A nanobody against a TusA family sulfurtransferase

The binder covers a surface of the target, a TusA family sulfurtransferase protein, that takes in an exposed strand near the N-terminus, part of a neighbouring helix and a glutamate-rich hairpin. It is a nanobody of 126 residues, and both chains are numbered sequentially, without an antibody numbering scheme. All structures and outcomes are computed, so statements about binding describe how good a predicted interface looks and rest on no experiment.

Target sequence: MGEAGEGHGITHRLDVLGFNCPVPVAKTREALEELANGNVLEVLADDPETLQDMPLLIGRGPHALLEVNKEEGEIRFVIEVKA

Starting nanobody: QVQLVESGGGLVQPGGSLRLSCAASGSTFGLNRYGWYRQAPGKQRELVAHITSGGYTRYADSVKGRFTISRDNAKNTVYLQMNSLKPEDTAVYYCNEEQLGEGLSPGLYLIVGNSWGQGTQVTVSS

At the outset, binder CDR3 runs along the target strand, with G107, Y109 and I111 making backbone hydrogen bonds to target D15, R13 and T11. CDR2 faces the hairpin around target E71 and E74. Each step alters the nanobody and is compared with the parent sequence, meaning the best design up to that point.

Step 1, R33→S/Y56→R/S105→M, ranks worse than the starting design. In the parent sequence, binder R33 forms salt bridges with target E6 and E42, although it also lies near the like charges of R13 and R76. Binder Y56 rests against target L17, G73 and E74 and hydrogen-bonds to D46, while binder S105 only grazes target E34. The variant has no reliable docked arrangement. Losing the salt bridges or the aromatic ring could be responsible, and all three changes are dropped.

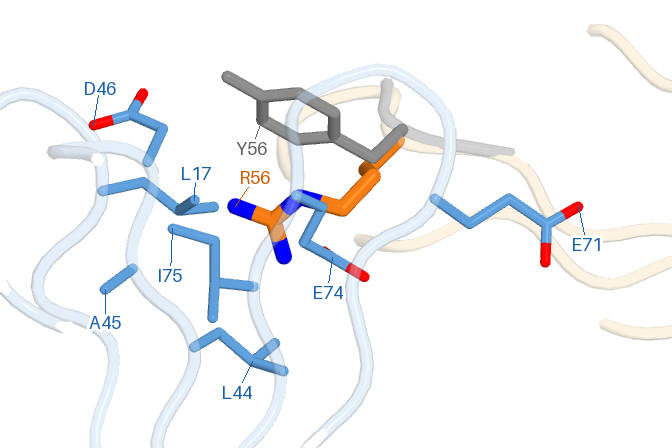
Y56→R is overlaid on the parent's pose near target L17, D46 and E74, with the old side chain gray, the new one orange and target residues blue. Here and below, any dashes link polar atoms that lie close in one sampled model; the description keeps to bonds found in a majority of the models.

Step 2, L100→G/Y109→F, underperforms by a wide margin in silico and is discarded. Binder L100 only brushes target R13, and Y109 holds that residue through its backbone, which phenylalanine could also do. These contacts do not explain why the model can no longer place the binder with confidence. Glycine may loosen CDR3, or the tyrosine hydroxyl may matter.

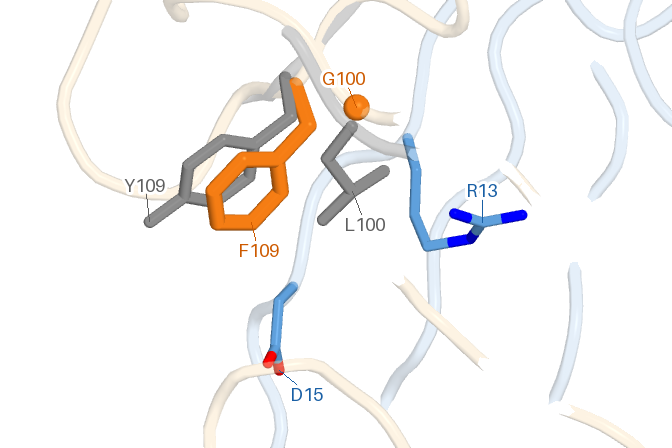
Y109→F and L100→G are shown with target R13 and D15.

Step 3, R58→H/E98→Q, is far less likely to bind, by the model. Binder R58 forms salt bridges with target E71 and E74, hydrogen-bonds to N69 and the E74 backbone, and lies against R76. Binder E98 pairs with target R13. The replacements are largely or wholly uncharged, and no dependable pose emerges, plausibly because ion pairs are lost at two sites at once. The parent sequence stands.

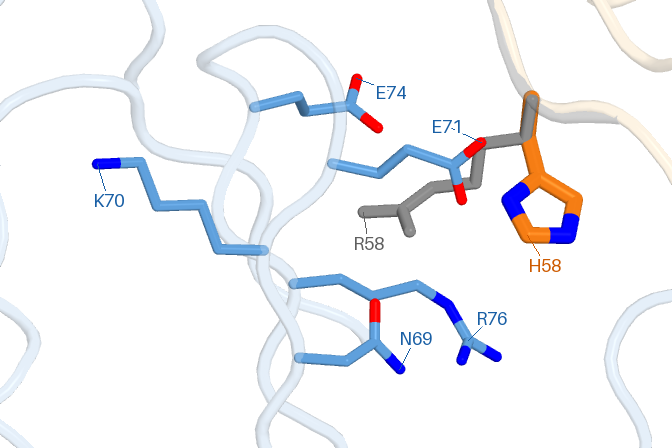
R58→H is overlaid on the parent's pose beside target N69, E71, E74 and R76.

Step 4, T52→N, ranks better and gives a new parent sequence. Threonine at this CDR2 position makes only glancing contact with target L44 and E74, whereas asparagine hydrogen-bonds to E74. Its amide extends farther than the threonine hydroxyl, which probably brings a donor within reach of the acidic hairpin.

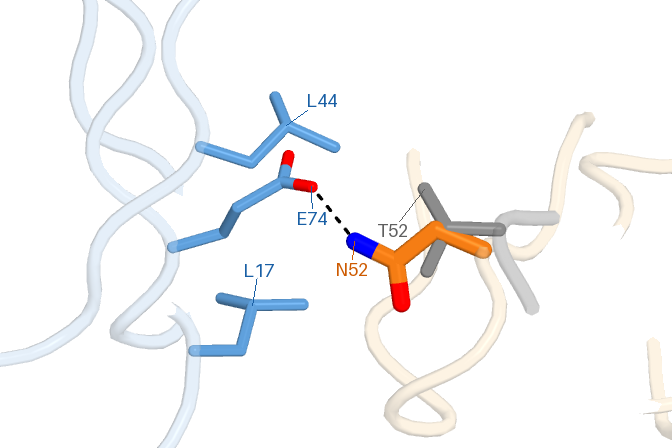
T52→N is shown with target L17, L44 and E74.

Step 5, L108→I, ranks much worse and is not kept. Binder L108, in CDR3, nestles against target L14 on the strand and A31 on the helix. With isoleucine the binding pose becomes uncertain. The two side chains are equal in size and similarly hydrophobic, so shape is the likely issue: isoleucine branches at the β-carbon, next to the backbone.

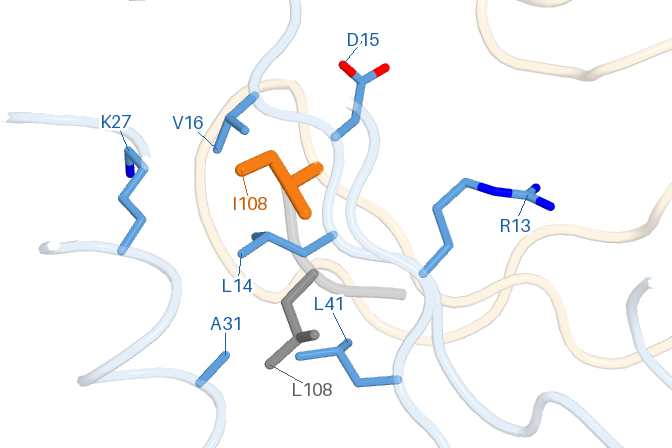
L108→I is overlaid on the parent's pose among target L14, K27, A31 and L41.

Step 6, L108→T, also underperforms heavily in silico, and leucine stays. Threonine makes only marginal contact with target H12, R13, L14 and A31. It is β-branched like isoleucine, as well as shorter and more polar. Together, the two variants suggest that this site needs nonpolar bulk set farther from the backbone.

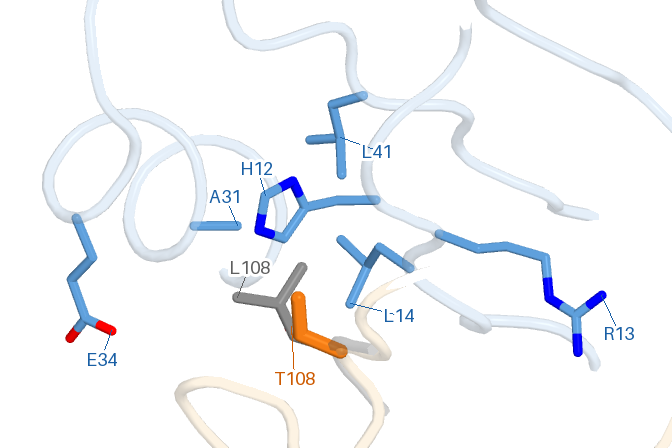
L108→T is shown with target H12, R13, L14 and A31.

Step 7, Y59→E/L110→I, is much less likely to bind, by the model, and is rejected. Binder Y59 now only skims target E71, and glutamate keeps no stable contact. Isoleucine at 110 lies against target H12 just as leucine does. Binder S105 gains a hydrogen bond to target E34, while binder I111 loses contact with H12. These shifts seem small for the outcome, and an added negative charge near the acidic hairpin may contribute.

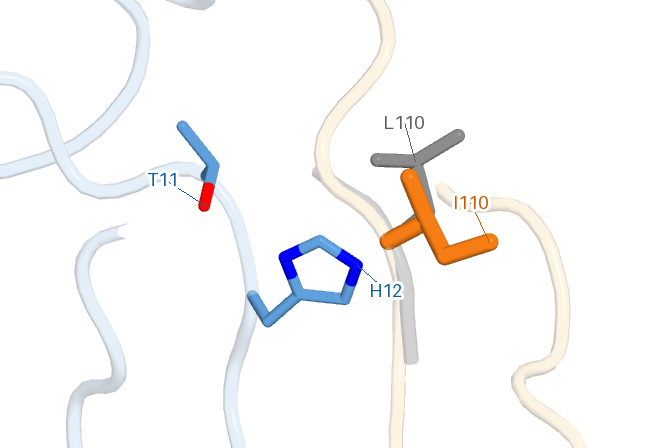
L110→I is shown beside target T11 and H12.

Step 8, H50→N/G54→T, ranks about level with the parent sequence, which is retained. Binder H50 touches and hydrogen-bonds to target E6, but asparagine scarcely reaches it. Threonine at 54 packs against target L17, which glycine hardly meets. Binder Y56 also gains contact with target E72, and the backbone of binder Y59 again bonds to target E71. The gains and the loss may cancel.

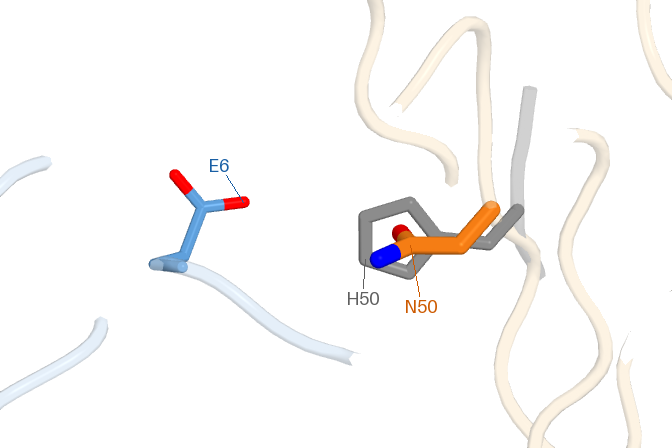
H50→N is shown with target E6.

Step 9, G54→N/L100→R/L110→K, outperforms the parent sequence in silico and replaces it. Binder N54 turns a slight contact with target L17 into real packing and hydrogen-bonds to target D15. Binder R100 has no lasting contact, losing leucine's light touch on target R13, and K110 keeps the packing on target H12. Binder Y109 adds packing and another hydrogen bond to target R13, while binder Y56 loses its packing on target D46. The new contacts or the extra positive charge against an acidic target could help, but no change is tested alone.

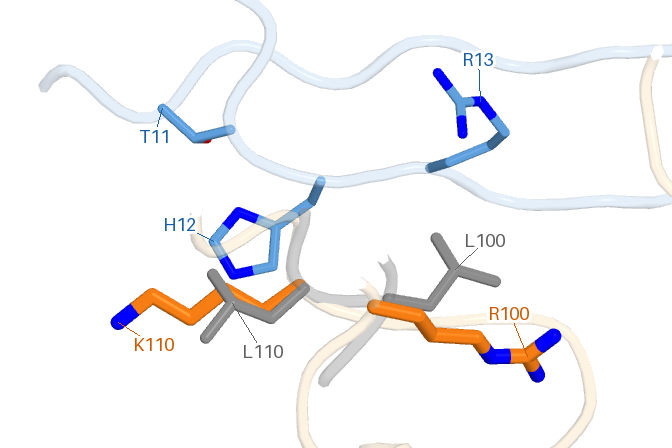
L110→K and L100→R are shown with target T11, H12 and R13.

Step 10, R58→K, ranks worse, so arginine remains. Lysine still lies against target E71, but it loses the hydrogen bonds to N69 and the E74 backbone and the salt bridge with E74. Its charge also sits close to that of target R76. Positive charge alone appears insufficient here, probably because arginine's flat guanidinium group can serve several acceptors at once.

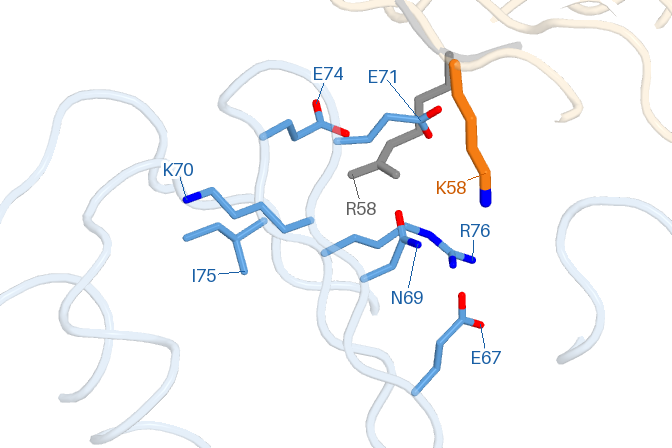
R58→K is shown among target N69, E71, E74 and R76.

Step 11, R58→I/S105→Y/G107→F, is far less likely to bind, by the model, and is set aside. In CDR3, Y105 packs against and hydrogen-bonds to target E34, which serine only grazes. F107 keeps the backbone bond to target D15 and adds contact with F19 and K27. In CDR2, isoleucine reduces the R58 network to a faint contact with target E74, and binder N52 loses its bond to that residue. The losses at the hairpin seem to outweigh the added packing.

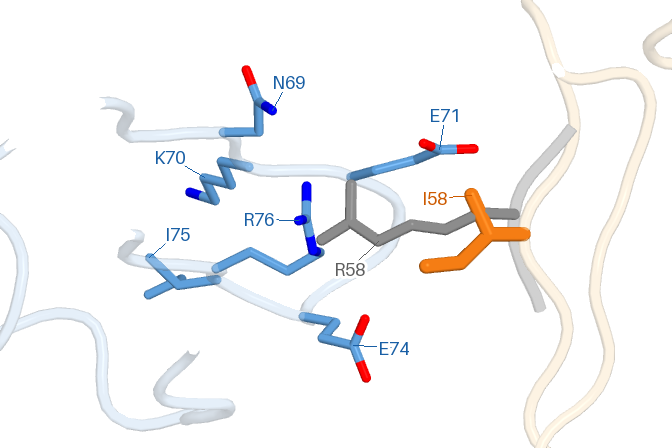
R58→I is shown among target N69, E71, E74 and R76.

Step 12, Y34→M/Y59→H, ranks far better, and both changes pass into the parent sequence. Binder position 34, in CDR1, has no persistent target contact before or after. Y59 has none at this stage either, whereas H59 makes a backbone hydrogen bond to target E71. Binder Y56 also recovers its packing on target D46. These modest differences do not account for so large a gain, which may come from how the loops are supported.

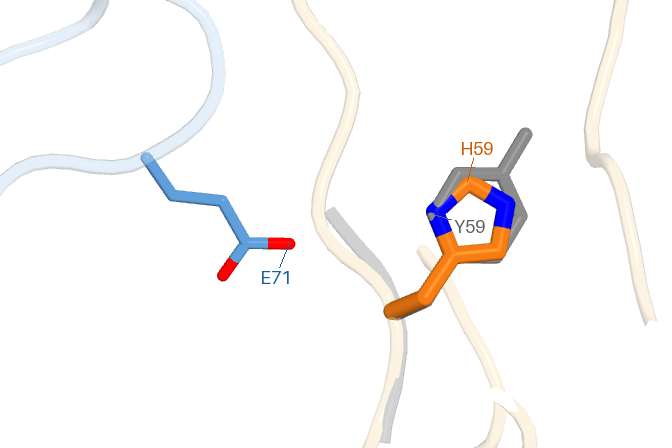
Y59→H is shown with target E71.

Step 13, Y56→K/R58→L/Y109→D, underperforms severely in silico and is abandoned. Binder K56 keeps contact with target L17 but loses those with D46, G73 and E74. L58 touches target E71 and E74 without arginine's polar bonds, and D109 holds target R13 by the backbone alone. Binder N52 loses its bond to target E74, and binder D61 comes near the like charge of target E71. Although binder I111 regains contact with target H12, any of the three changes could explain the decline.

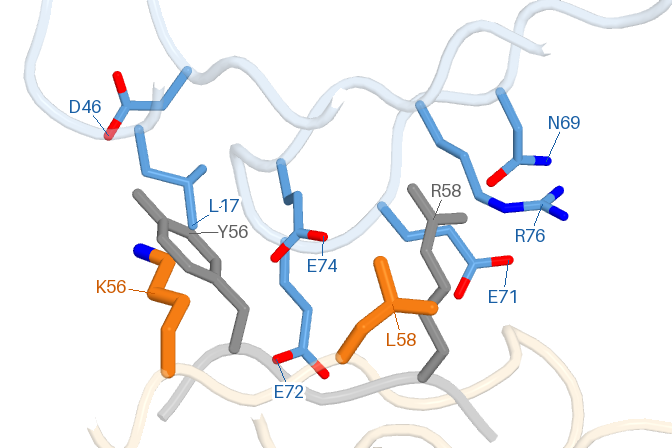
R58→L and Y56→K are shown with target L17, D46, E71 and E74.

Step 14, N54→M/Y56→H/G107→D, ranks much worse and is not carried forward. Binder M54 loses asparagine's contact with target L17, and H56 retains only L17 from tyrosine's partners. Binder D107 keeps the backbone bond to target D15 and adds a salt bridge with K27. However, binder N52 and R58 each lose a hydrogen bond to target E74, and R58 loses its packing on E71 and sits near the positive R76. This suggests that Y56 or N54 helps seat the rest of CDR2.

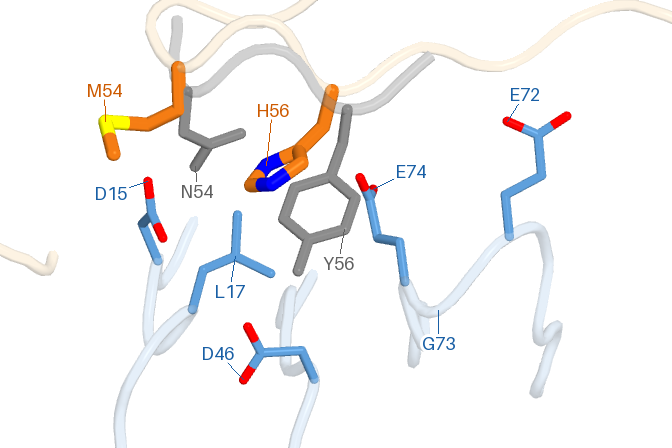
Y56→H and N54→M are shown with target D15, L17, D46 and E74.

Step 15, G107→L, performs about the same in silico, leaving the parent sequence in place. Leucine preserves glycine's backbone bond to target D15 and adds packing on F19 and K27. Binder T57 and H59 form hydrogen bonds to target E72, while H59 releases E71 and binder I111 loses contact with target I10. There is evidently room for a side chain at 107, but this one brings no net predicted benefit.

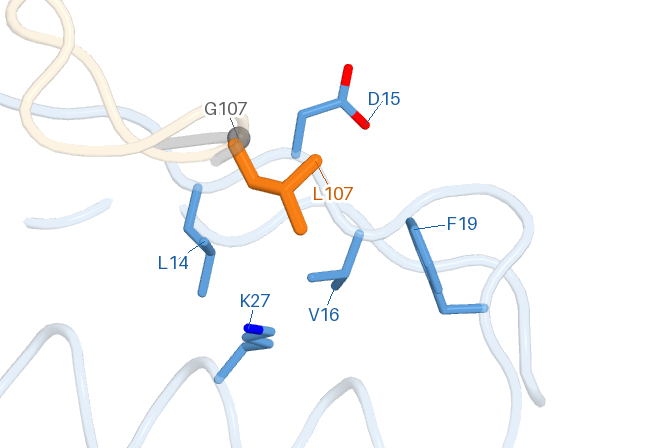
G107→L is shown with target D15, F19 and K27.

Step 16, I111→N, is much less likely to bind, by the model, and isoleucine is kept. Binder I111 packs against target I10, T11 and R13. Asparagine preserves the backbone bond and packing with T11 and bonds to the I10 backbone, but loses the packing on I10 and R13. Binder T57 gains a bond to target E72, and binder R33 lies close to the like charge of target R76. The new hydrogen bonds apparently cannot replace the hydrophobic cover.

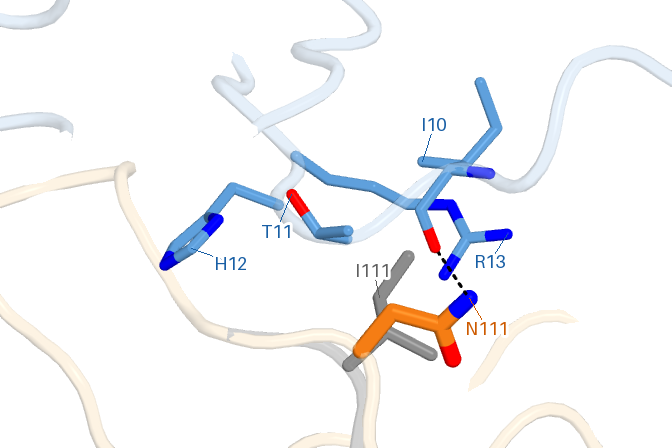
I111→N is shown with target I10, T11, H12 and R13.

The best design overall comes from step 12 and carries Y34→M/T52→N/G54→N/Y59→H/L100→R/L110→K. It ranks far better than the start, and its interface is predicted with confidence. In this complex, binder framework residues R45, Y37 and L47 also rest against M1, A4 and E6 of the target's N-terminal tail.

Final nanobody: QVQLVESGGGLVQPGGSLRLSCAASGSTFGLNRMGWYRQAPGKQRELVAHINSNGYTRHADSVKGRFTISRDNAKNTVYLQMNSLKPEDTAVYYCNEEQRGEGLSPGLYKIVGNSWGQGTQVTVSS

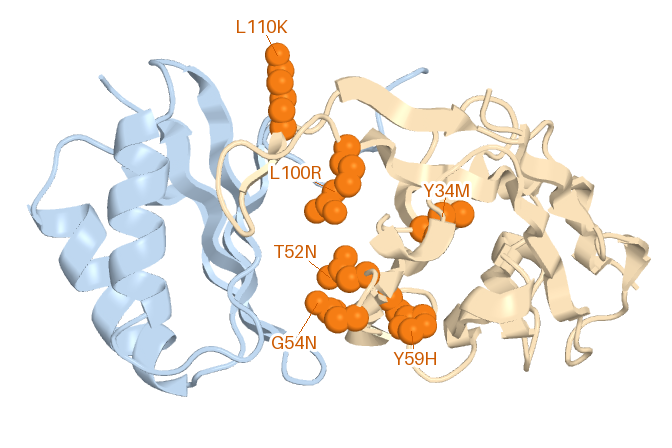
The whole final complex is shown with the target pale blue, the binder pale orange and the side chains that differ from the start as orange spheres.

Along the target strand, the predictions favor a CDR3 that pairs backbone to backbone with T11, R13 and D15. On the binder, they favor leucine at 108 against target L14 and A31, and hydrophobic isoleucine at 111 over target I10 and R13. Binder Y109 and E98 supply a hydrogen bond and a salt bridge to target R13, although neither is tested alone. Binder position 107 accepts glycine or leucine.

At the acidic hairpin, the predictions favor arginine at binder position 58 and an asparagine donor at 52, both bonding to target E74. They also support keeping binder Y56 across target L17 and D46, although it is only ever replaced alongside other changes. M34/H59 and N54/R100/K110 are favored as groups. The model argues against β-branched residues at 108, a polar amide at 111 and even lysine in place of R58. It gives no reason to trade the CDR2 network at the hairpin for extra contacts elsewhere.